Q: The target is a DUF2019 domain-containing protein from Prevotellaceae: MRNIRTIEGALNLFEKNAIIQGEAIISGNYKICNKTHDIITKCINFLKKKNKMDLLLPYLEHKNVSVRYIAASALLPLYTKESKKTLKWIRKKDKSIIGLNAEITLDEWRKEKWMKIIKKLWPKPCVL

The starting binder is a nanobody, numbered sequentially along its chain: EVQLVESGGGLVQAGGSLRLSCVASGITISGRLMAWYRQPPGNERDWVATIYRGRTFYADSVKGRFTVSRDNAKNTLYLQMNSLEPEDTATYYCWDRENEIWGQGTLVTVSS

What does the site look like?

A: It is largely helical, with the target's hydrophobic Ile97, Leu100 and Ile104 beside acidic Glu103 and Asp107. In the binder's CDR2, Tyr52 packs against Leu100 and Ile104 and hydrogen-bonds to Asp107, while Phe57 rests on Leu100. Binder Arg53, Arg55 and CDR3's Arg97 form salt bridges with target Asp107, Glu103 and Glu108, respectively. All structures and outcomes here are computed, not measured. Each variant is compared with the reference, the best design so far.

Q: In what direction, if any, would Tyr52→Glu/Arg97→Leu move predicted binding?

A: Sharply downward. No reliable pose emerges. Glutamate probably suits the target's hydrophobic patch and acidic Asp107 poorly, and leucine cannot form a salt bridge with target Glu108. Either swap could be responsible.

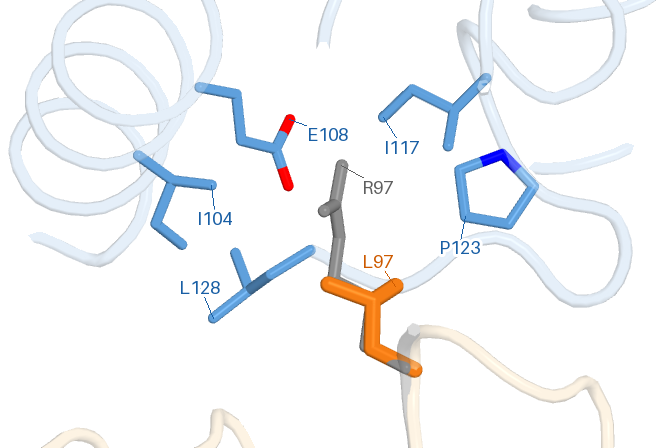
Arg97→Leu laid onto the earlier design's pose near Ile104 and Glu108, with the old side chain gray, the new one orange and target residues blue. The close-ups each come from a single predicted structure, whose polar contacts are dashed; the text follows the consensus of the predictions, so the two can differ.

Q: Is predicted binding preserved, improved or reduced following Arg53→Ser/Arg55→Ser?

A: Reduced, and the pose is uncertain. Short, neutral serines cannot maintain the salt bridges to target Asp107 and Glu103, which may explain the loss.

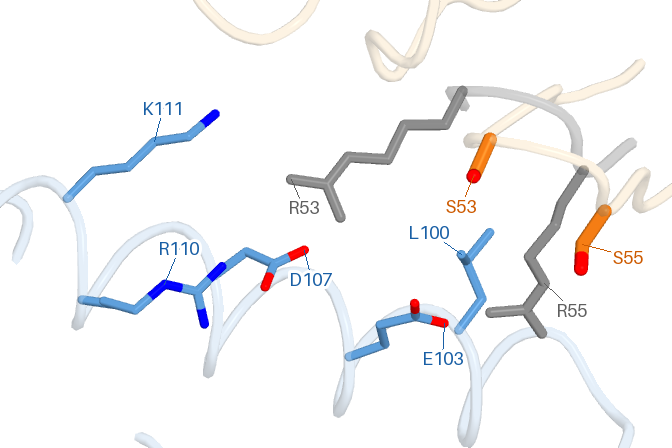
Arg53→Ser/Arg55→Ser near target Glu103 and Asp107.

Q: How would Ser30→Arg change the binder's modelled engagement with the target?

A: It leaves engagement about the same. Neither side chain makes lasting target contact from this CDR1 position, so the added charge apparently finds no partner.

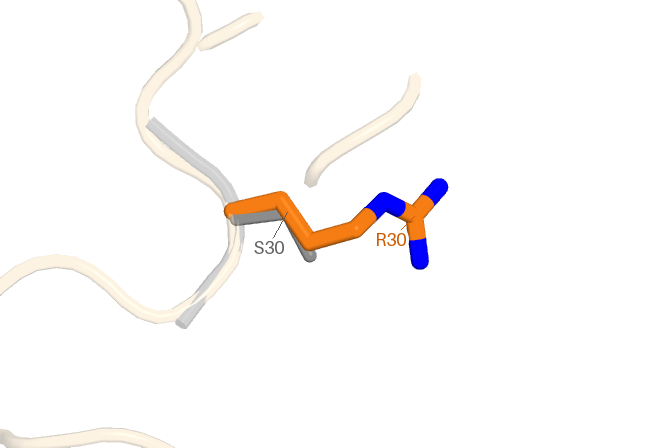
Ser30→Arg, with no target residue close enough to draw.

Q: Which way would Arg53→Lys/Phe57→Gln move predicted binding?

A: It roughly stays put. Lysine keeps the bridge to target Asp107 and avoids arginine's closeness to the positive Arg110 and Lys111. Glutamine still touches target Leu100, adds Ser96 and Ile97, and hydrogen-bonds to the Lys95 backbone. These extra contacts bring no clear gain.

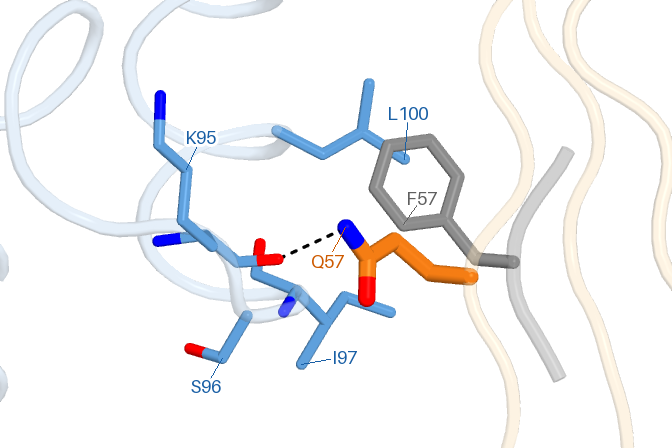
Phe57→Gln beside target Lys95, Ser96, Ile97 and Leu100.

Q: Is binding expected to be preserved, improved or reduced after Arg55→Phe/Arg97→Asn?

A: Greatly reduced, with no dependable pose. Both replacements are uncharged, so the likely cost is the loss of salt bridges to target Glu103 and Glu108.

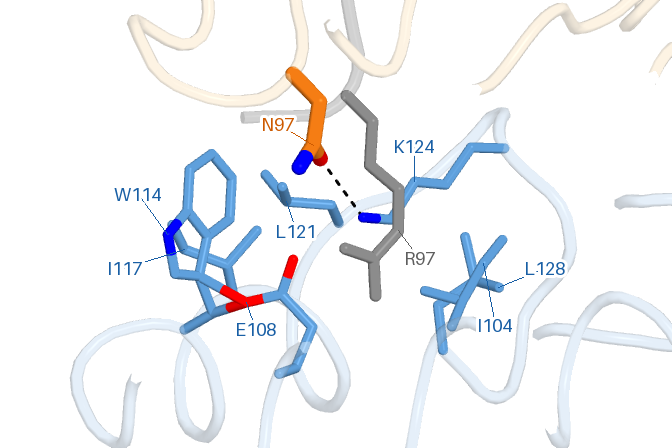
Arg97→Asn near target Ile104 and Glu108.

Q: How would Arg53→Asn alter predicted engagement?

A: It is essentially unchanged. Asparagine gives up the bridge to target Asp107 and only grazes Glu103, but also removes a positive charge near Arg110 and Lys111. Those effects may cancel. This suggests that the earlier double-serine variant suffered mainly at binder position 55.

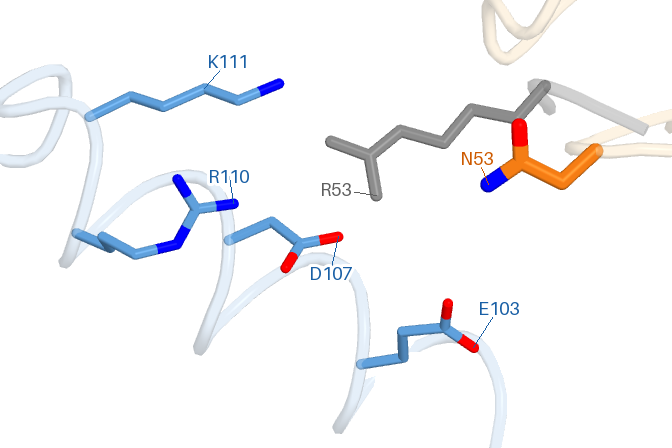
Arg53→Asn near target Glu103, Asp107, Arg110 and Lys111.

Q: In what direction would Arg55→His/Phe57→Ile shift computed binding?

A: Downward. The pose is too uncertain to assign new contacts. Histidine, shorter and mostly neutral, is probably a poor partner for target Glu103, though replacing the ring on target Leu100 with isoleucine may also matter.

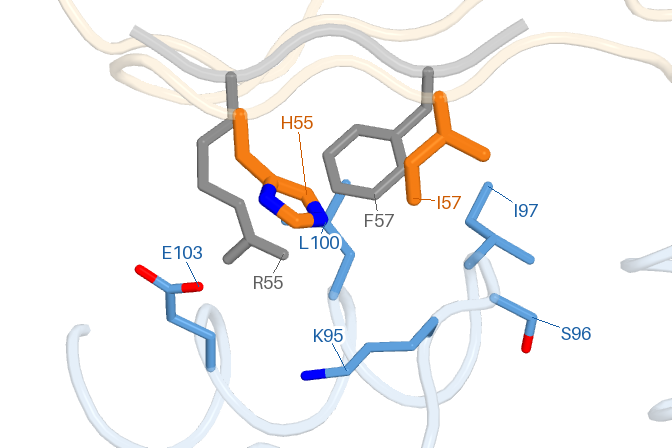
Arg55→His/Phe57→Ile near target Ile97, Leu100 and Glu103.

Q: Does Phe57→Val alone preserve, improve or reduce predicted binding?

A: It improves it, and this variant becomes the reference. Phenylalanine touches only target Leu100, whereas valine nestles against Ser96, Ile97 and Leu100. The smaller side chain may let CDR2 settle closer: binder Thr50 now reaches Leu100, Tyr52 packs against Asp107, and Arg55 hydrogen-bonds to the target's Arg91 backbone. Binder Tyr37 does lose contact with target Tyr30.

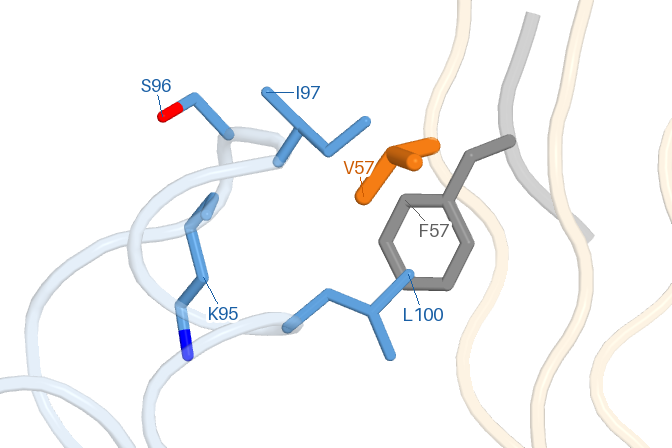
Phe57→Val beside target Ser96, Ile97 and Leu100.

Q: How would Arg53→Lys/Thr56→Lys change modelled engagement?

A: It strengthens engagement, and both swaps join the reference. Lys53 bridges target Glu103 as well as Asp107 and clears Lys111, though Arg110 remains close. Binder Glu98 gains a backbone hydrogen bond to target Lys120. Position 56 makes no steady contact before or after, but its contribution cannot be separated out.

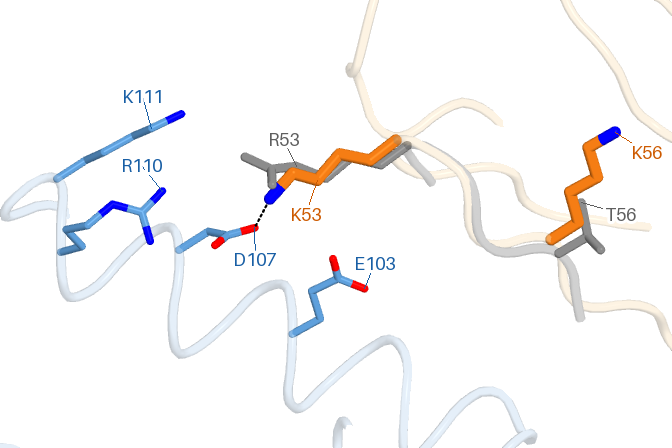
Arg53→Lys/Thr56→Lys near target Glu103, Asp107 and Arg110.

Q: Which way would Thr50→Ser/Arg55→Met move predicted binding?

A: Downward. Serine loses threonine's contact with target Leu100. Methionine lies against Leu100 and Glu103, but cannot make arginine's salt bridge or its hydrogen bonds to the target backbone at Arg91 and Asp94. Binder Arg97 also loses its bridge to target Glu108, while binder Tyr37 picks up target Pro125.

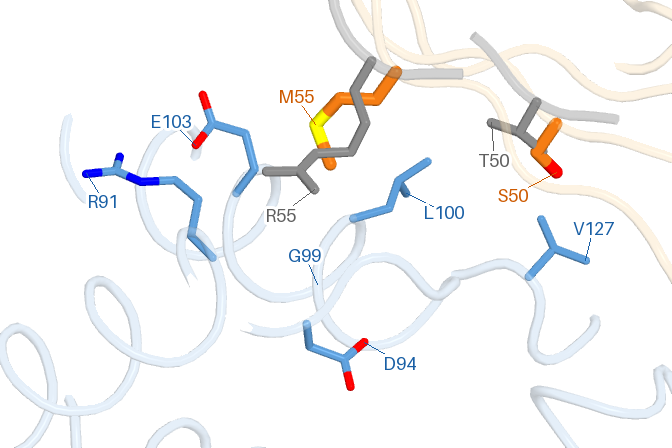
Thr50→Ser/Arg55→Met near target Arg91, Asp94, Leu100 and Glu103.

Q: Is predicted binding preserved, improved or reduced following Thr50→Ile/Asn99→Lys?

A: Improved, so both carry forward. Threonine reaches only target Leu100, while the larger, nonpolar isoleucine also meets Ile97 and Leu128. Better hydrophobic packing is a plausible cause, since binder position 99 stays out of steady contact, although neither swap is tried alone.

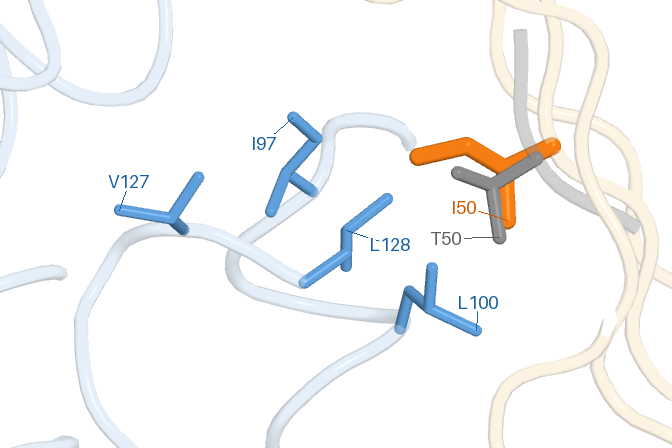
Thr50→Ile among target Ile97, Leu100 and Leu128.

Q: What would Ile50→Phe/Glu98→Asp do to computed engagement?

A: It strengthens engagement, making this the reference. The ring keeps target Ile97 and Leu100, although both it and binder Trp95 lose Leu128. Binder Trp47 gains a hydrogen bond to the target's Ile26 backbone, and position 98 has no steady partner either way. Phenylalanine may fit more snugly, but the contacts do not fully explain the gain.

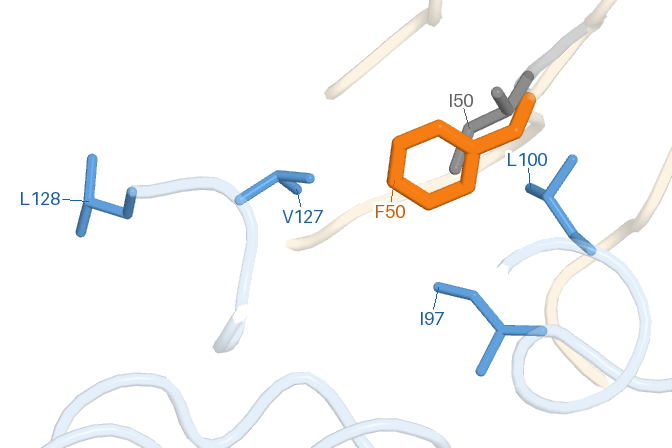
Ile50→Phe near target Ile97, Leu100 and Leu128.

Q: In what direction would Phe50→Met/Arg97→Trp move predicted binding?

A: Downward. Methionine keeps target Ile97 but trades Leu100 for Pro125, and binder Trp47's hydrogen bond disappears. Tryptophan spreads across target Ile104, Glu108, Lys120 and Lys124, where arginine only brushes Lys124. That broader contact may not make up for weaker packing around Leu100.

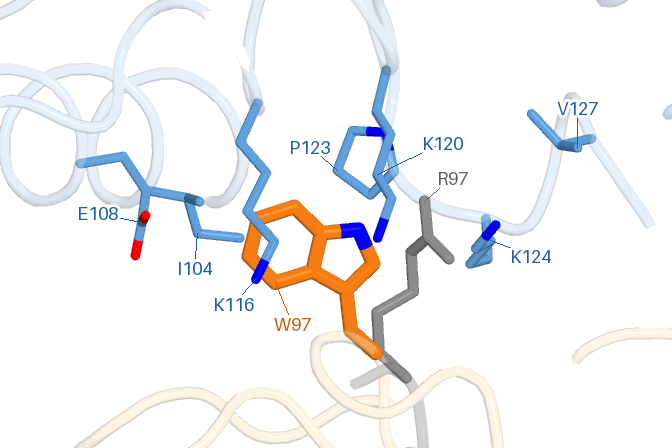
Arg97→Trp near target Ile104, Glu108, Lys120 and Lys124.

Q: Is modelled binding preserved, improved or reduced with Arg55→Tyr/Val57→Ile?

A: Heavily reduced. Tyrosine touches target Leu100 and Glu103 but lacks the salt bridge and the hydrogen bond to Arg91's backbone. Isoleucine keeps valine's contacts and adds target Ile97, so position 55 is the likelier cause. Binder Trp47's hydrogen bond also goes, and binder Asp98 sits near the like-charged target Glu108.

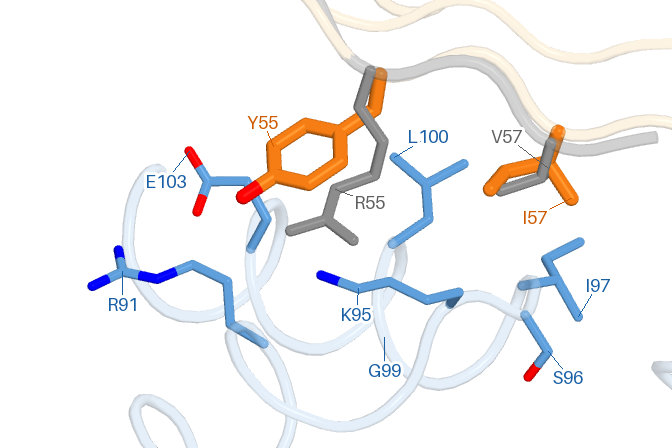
Arg55→Tyr/Val57→Ile near target Arg91, Ile97, Leu100 and Glu103.

Q: How would Arg55→Pro/Trp95→Leu affect predicted engagement?

A: It weakens engagement greatly. Proline retains packing against target Leu100 and Glu103 but none of arginine's polar links, and binder Lys53 loses its bridge to Glu103 too. Neither residue at binder position 95 holds a target contact, though that swap could affect the nanobody's own packing.

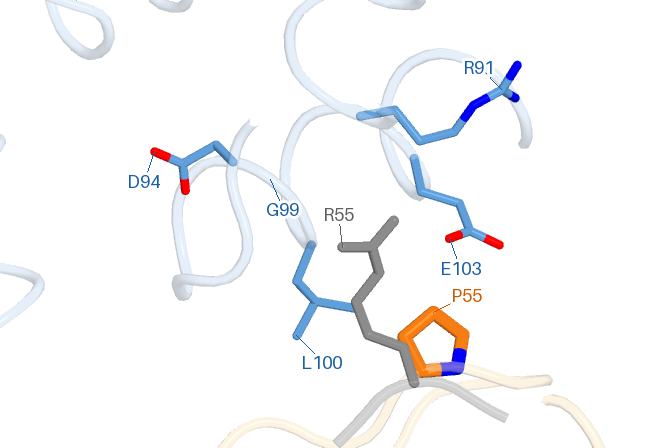
Arg55→Pro near target Arg91, Leu100 and Glu103.

Q: Which way would Tyr52→Gly/Val57→Leu shift expected binding?

A: Far downward, with no trustworthy pose. Glycine removes a ring that lies across target Leu100, Glu103, Ile104 and Asp107, along with its hydrogen bond to Asp107. Leucine may also fit less well than valine beside target Ser96.

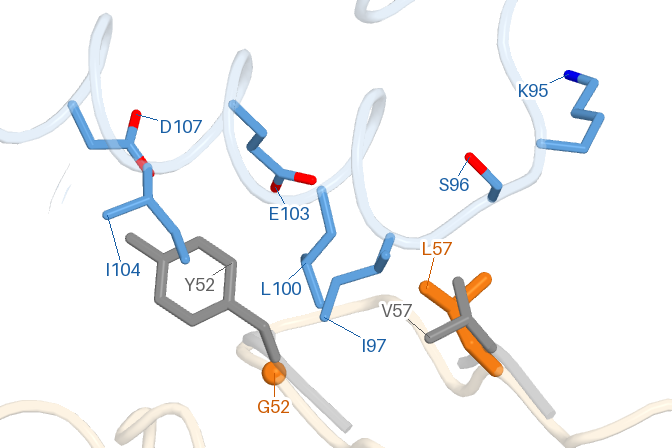
Tyr52→Gly/Val57→Leu near target Ser96, Leu100, Ile104 and Asp107.

Q: Is predicted binding preserved, improved or reduced following Phe50→Tyr/Val57→Gly?

A: Sharply reduced, and the pose moves. Tyrosine keeps target Leu100 but loses Ile97, while glycine gives up Ser96 and Leu100 and merely skims Lys95. Binder Leu33 leaves target Ile104, and Trp47's hydrogen bond is lost. The added hydroxyl, the missing valine or both may unsettle the hydrophobic patch.

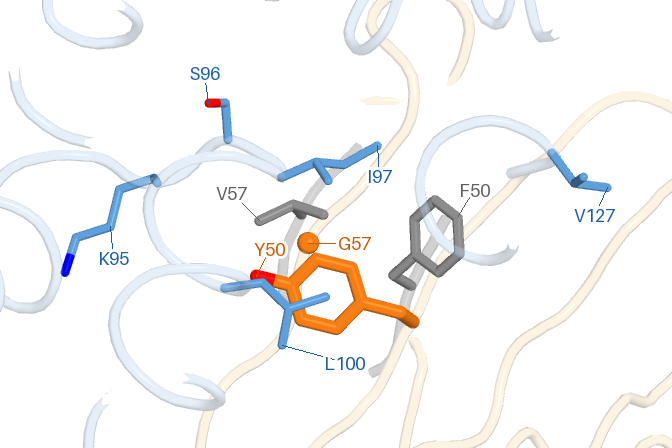
Phe50→Tyr/Val57→Gly near target Lys95, Ser96, Ile97 and Leu100.

Q: How would Ile29→Leu/Phe50→Thr change modelled engagement?

A: It weakens engagement. Threonine reaches target Leu100 but not Ile97, while binder Trp47 loses its hydrogen bond and Tyr52 its packing against target Asp107. Binder position 29 has no steady contact with either side chain, so the smaller residue at 50 is the more probable cause.

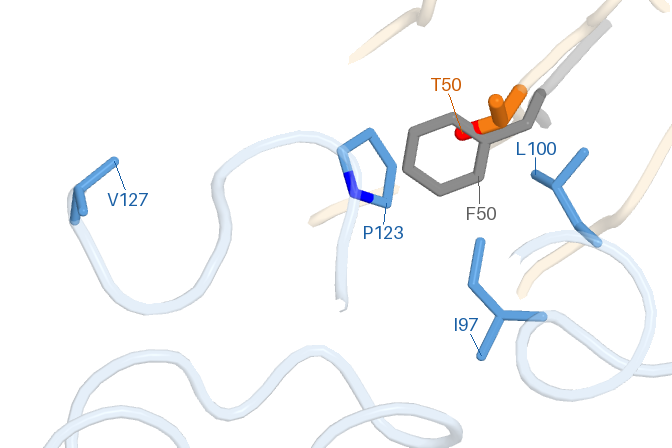
Phe50→Thr near target Ile97 and Leu100.

Q: In what direction would Val57→Ser/Arg97→Lys move predicted binding?

A: Steeply downward, leaving no reliable pose. Serine offers less nonpolar surface than valine to target Ser96 and Leu100. Lysine keeps the charge of an arginine that only grazes target Lys124, which points toward position 57 without proving it.

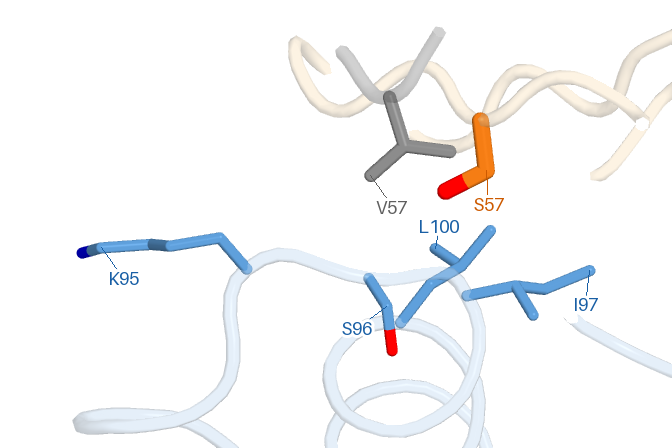
Val57→Ser near target Ser96, Ile97 and Leu100.

Q: Which design comes out best overall?

A: The reference carrying Thr50→Phe/Arg53→Lys/Thr56→Lys/Phe57→Val/Glu98→Asp/Asn99→Lys. It is predicted to bind far better than the start, with a confidently modelled interface.

Its sequence is: EVQLVESGGGLVQAGGSLRLSCVASGITISGRLMAWYRQPPGNERDWVAFIYKGRKVYADSVKGRFTVSRDNAKNTLYLQMNSLEPEDTATYYCWDRDKEIWGQGTLVTVSS

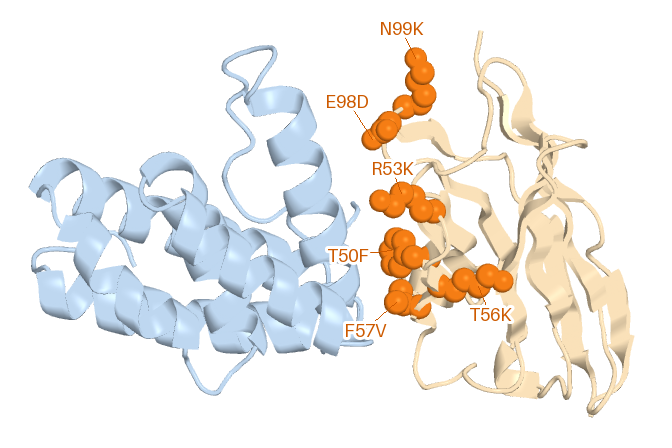
The whole final complex, with the target pale blue, the binder pale orange and side chains that differ from the start as orange spheres.

Q: What does this target want from a binder?

A: The predictions favor a CDR2 that covers target Leu100 with hydrophobic side chains and meets Glu103 and Asp107 with positive ones. At binder position 50, they favor phenylalanine, followed by isoleucine, reaching both Ile97 and Leu100. At 57 they favor compact valine, the only swap that improves predicted binding when tried alone.

They also favor keeping Tyr52, which combines packing with a hydrogen bond to target Asp107, and Arg55, which links target Glu103 and the Arg91 backbone. Every variant replacing either fares worse, although each includes another swap. Position 53 is more tolerant: lysine bridges both acids, but asparagine does about as well as the starting arginine. Around this core, binder Leu33, Trp47 and Trp102 contact target Ile104, Ile26 and Leu128, respectively.

The predictions argue against removing the ring at 52 or the charge at 55, using small polar residues at 50, or shrinking 57 to glycine or serine. Binder Arg97 is also safer kept, since no variant replacing it holds up, though its own role remains unclear.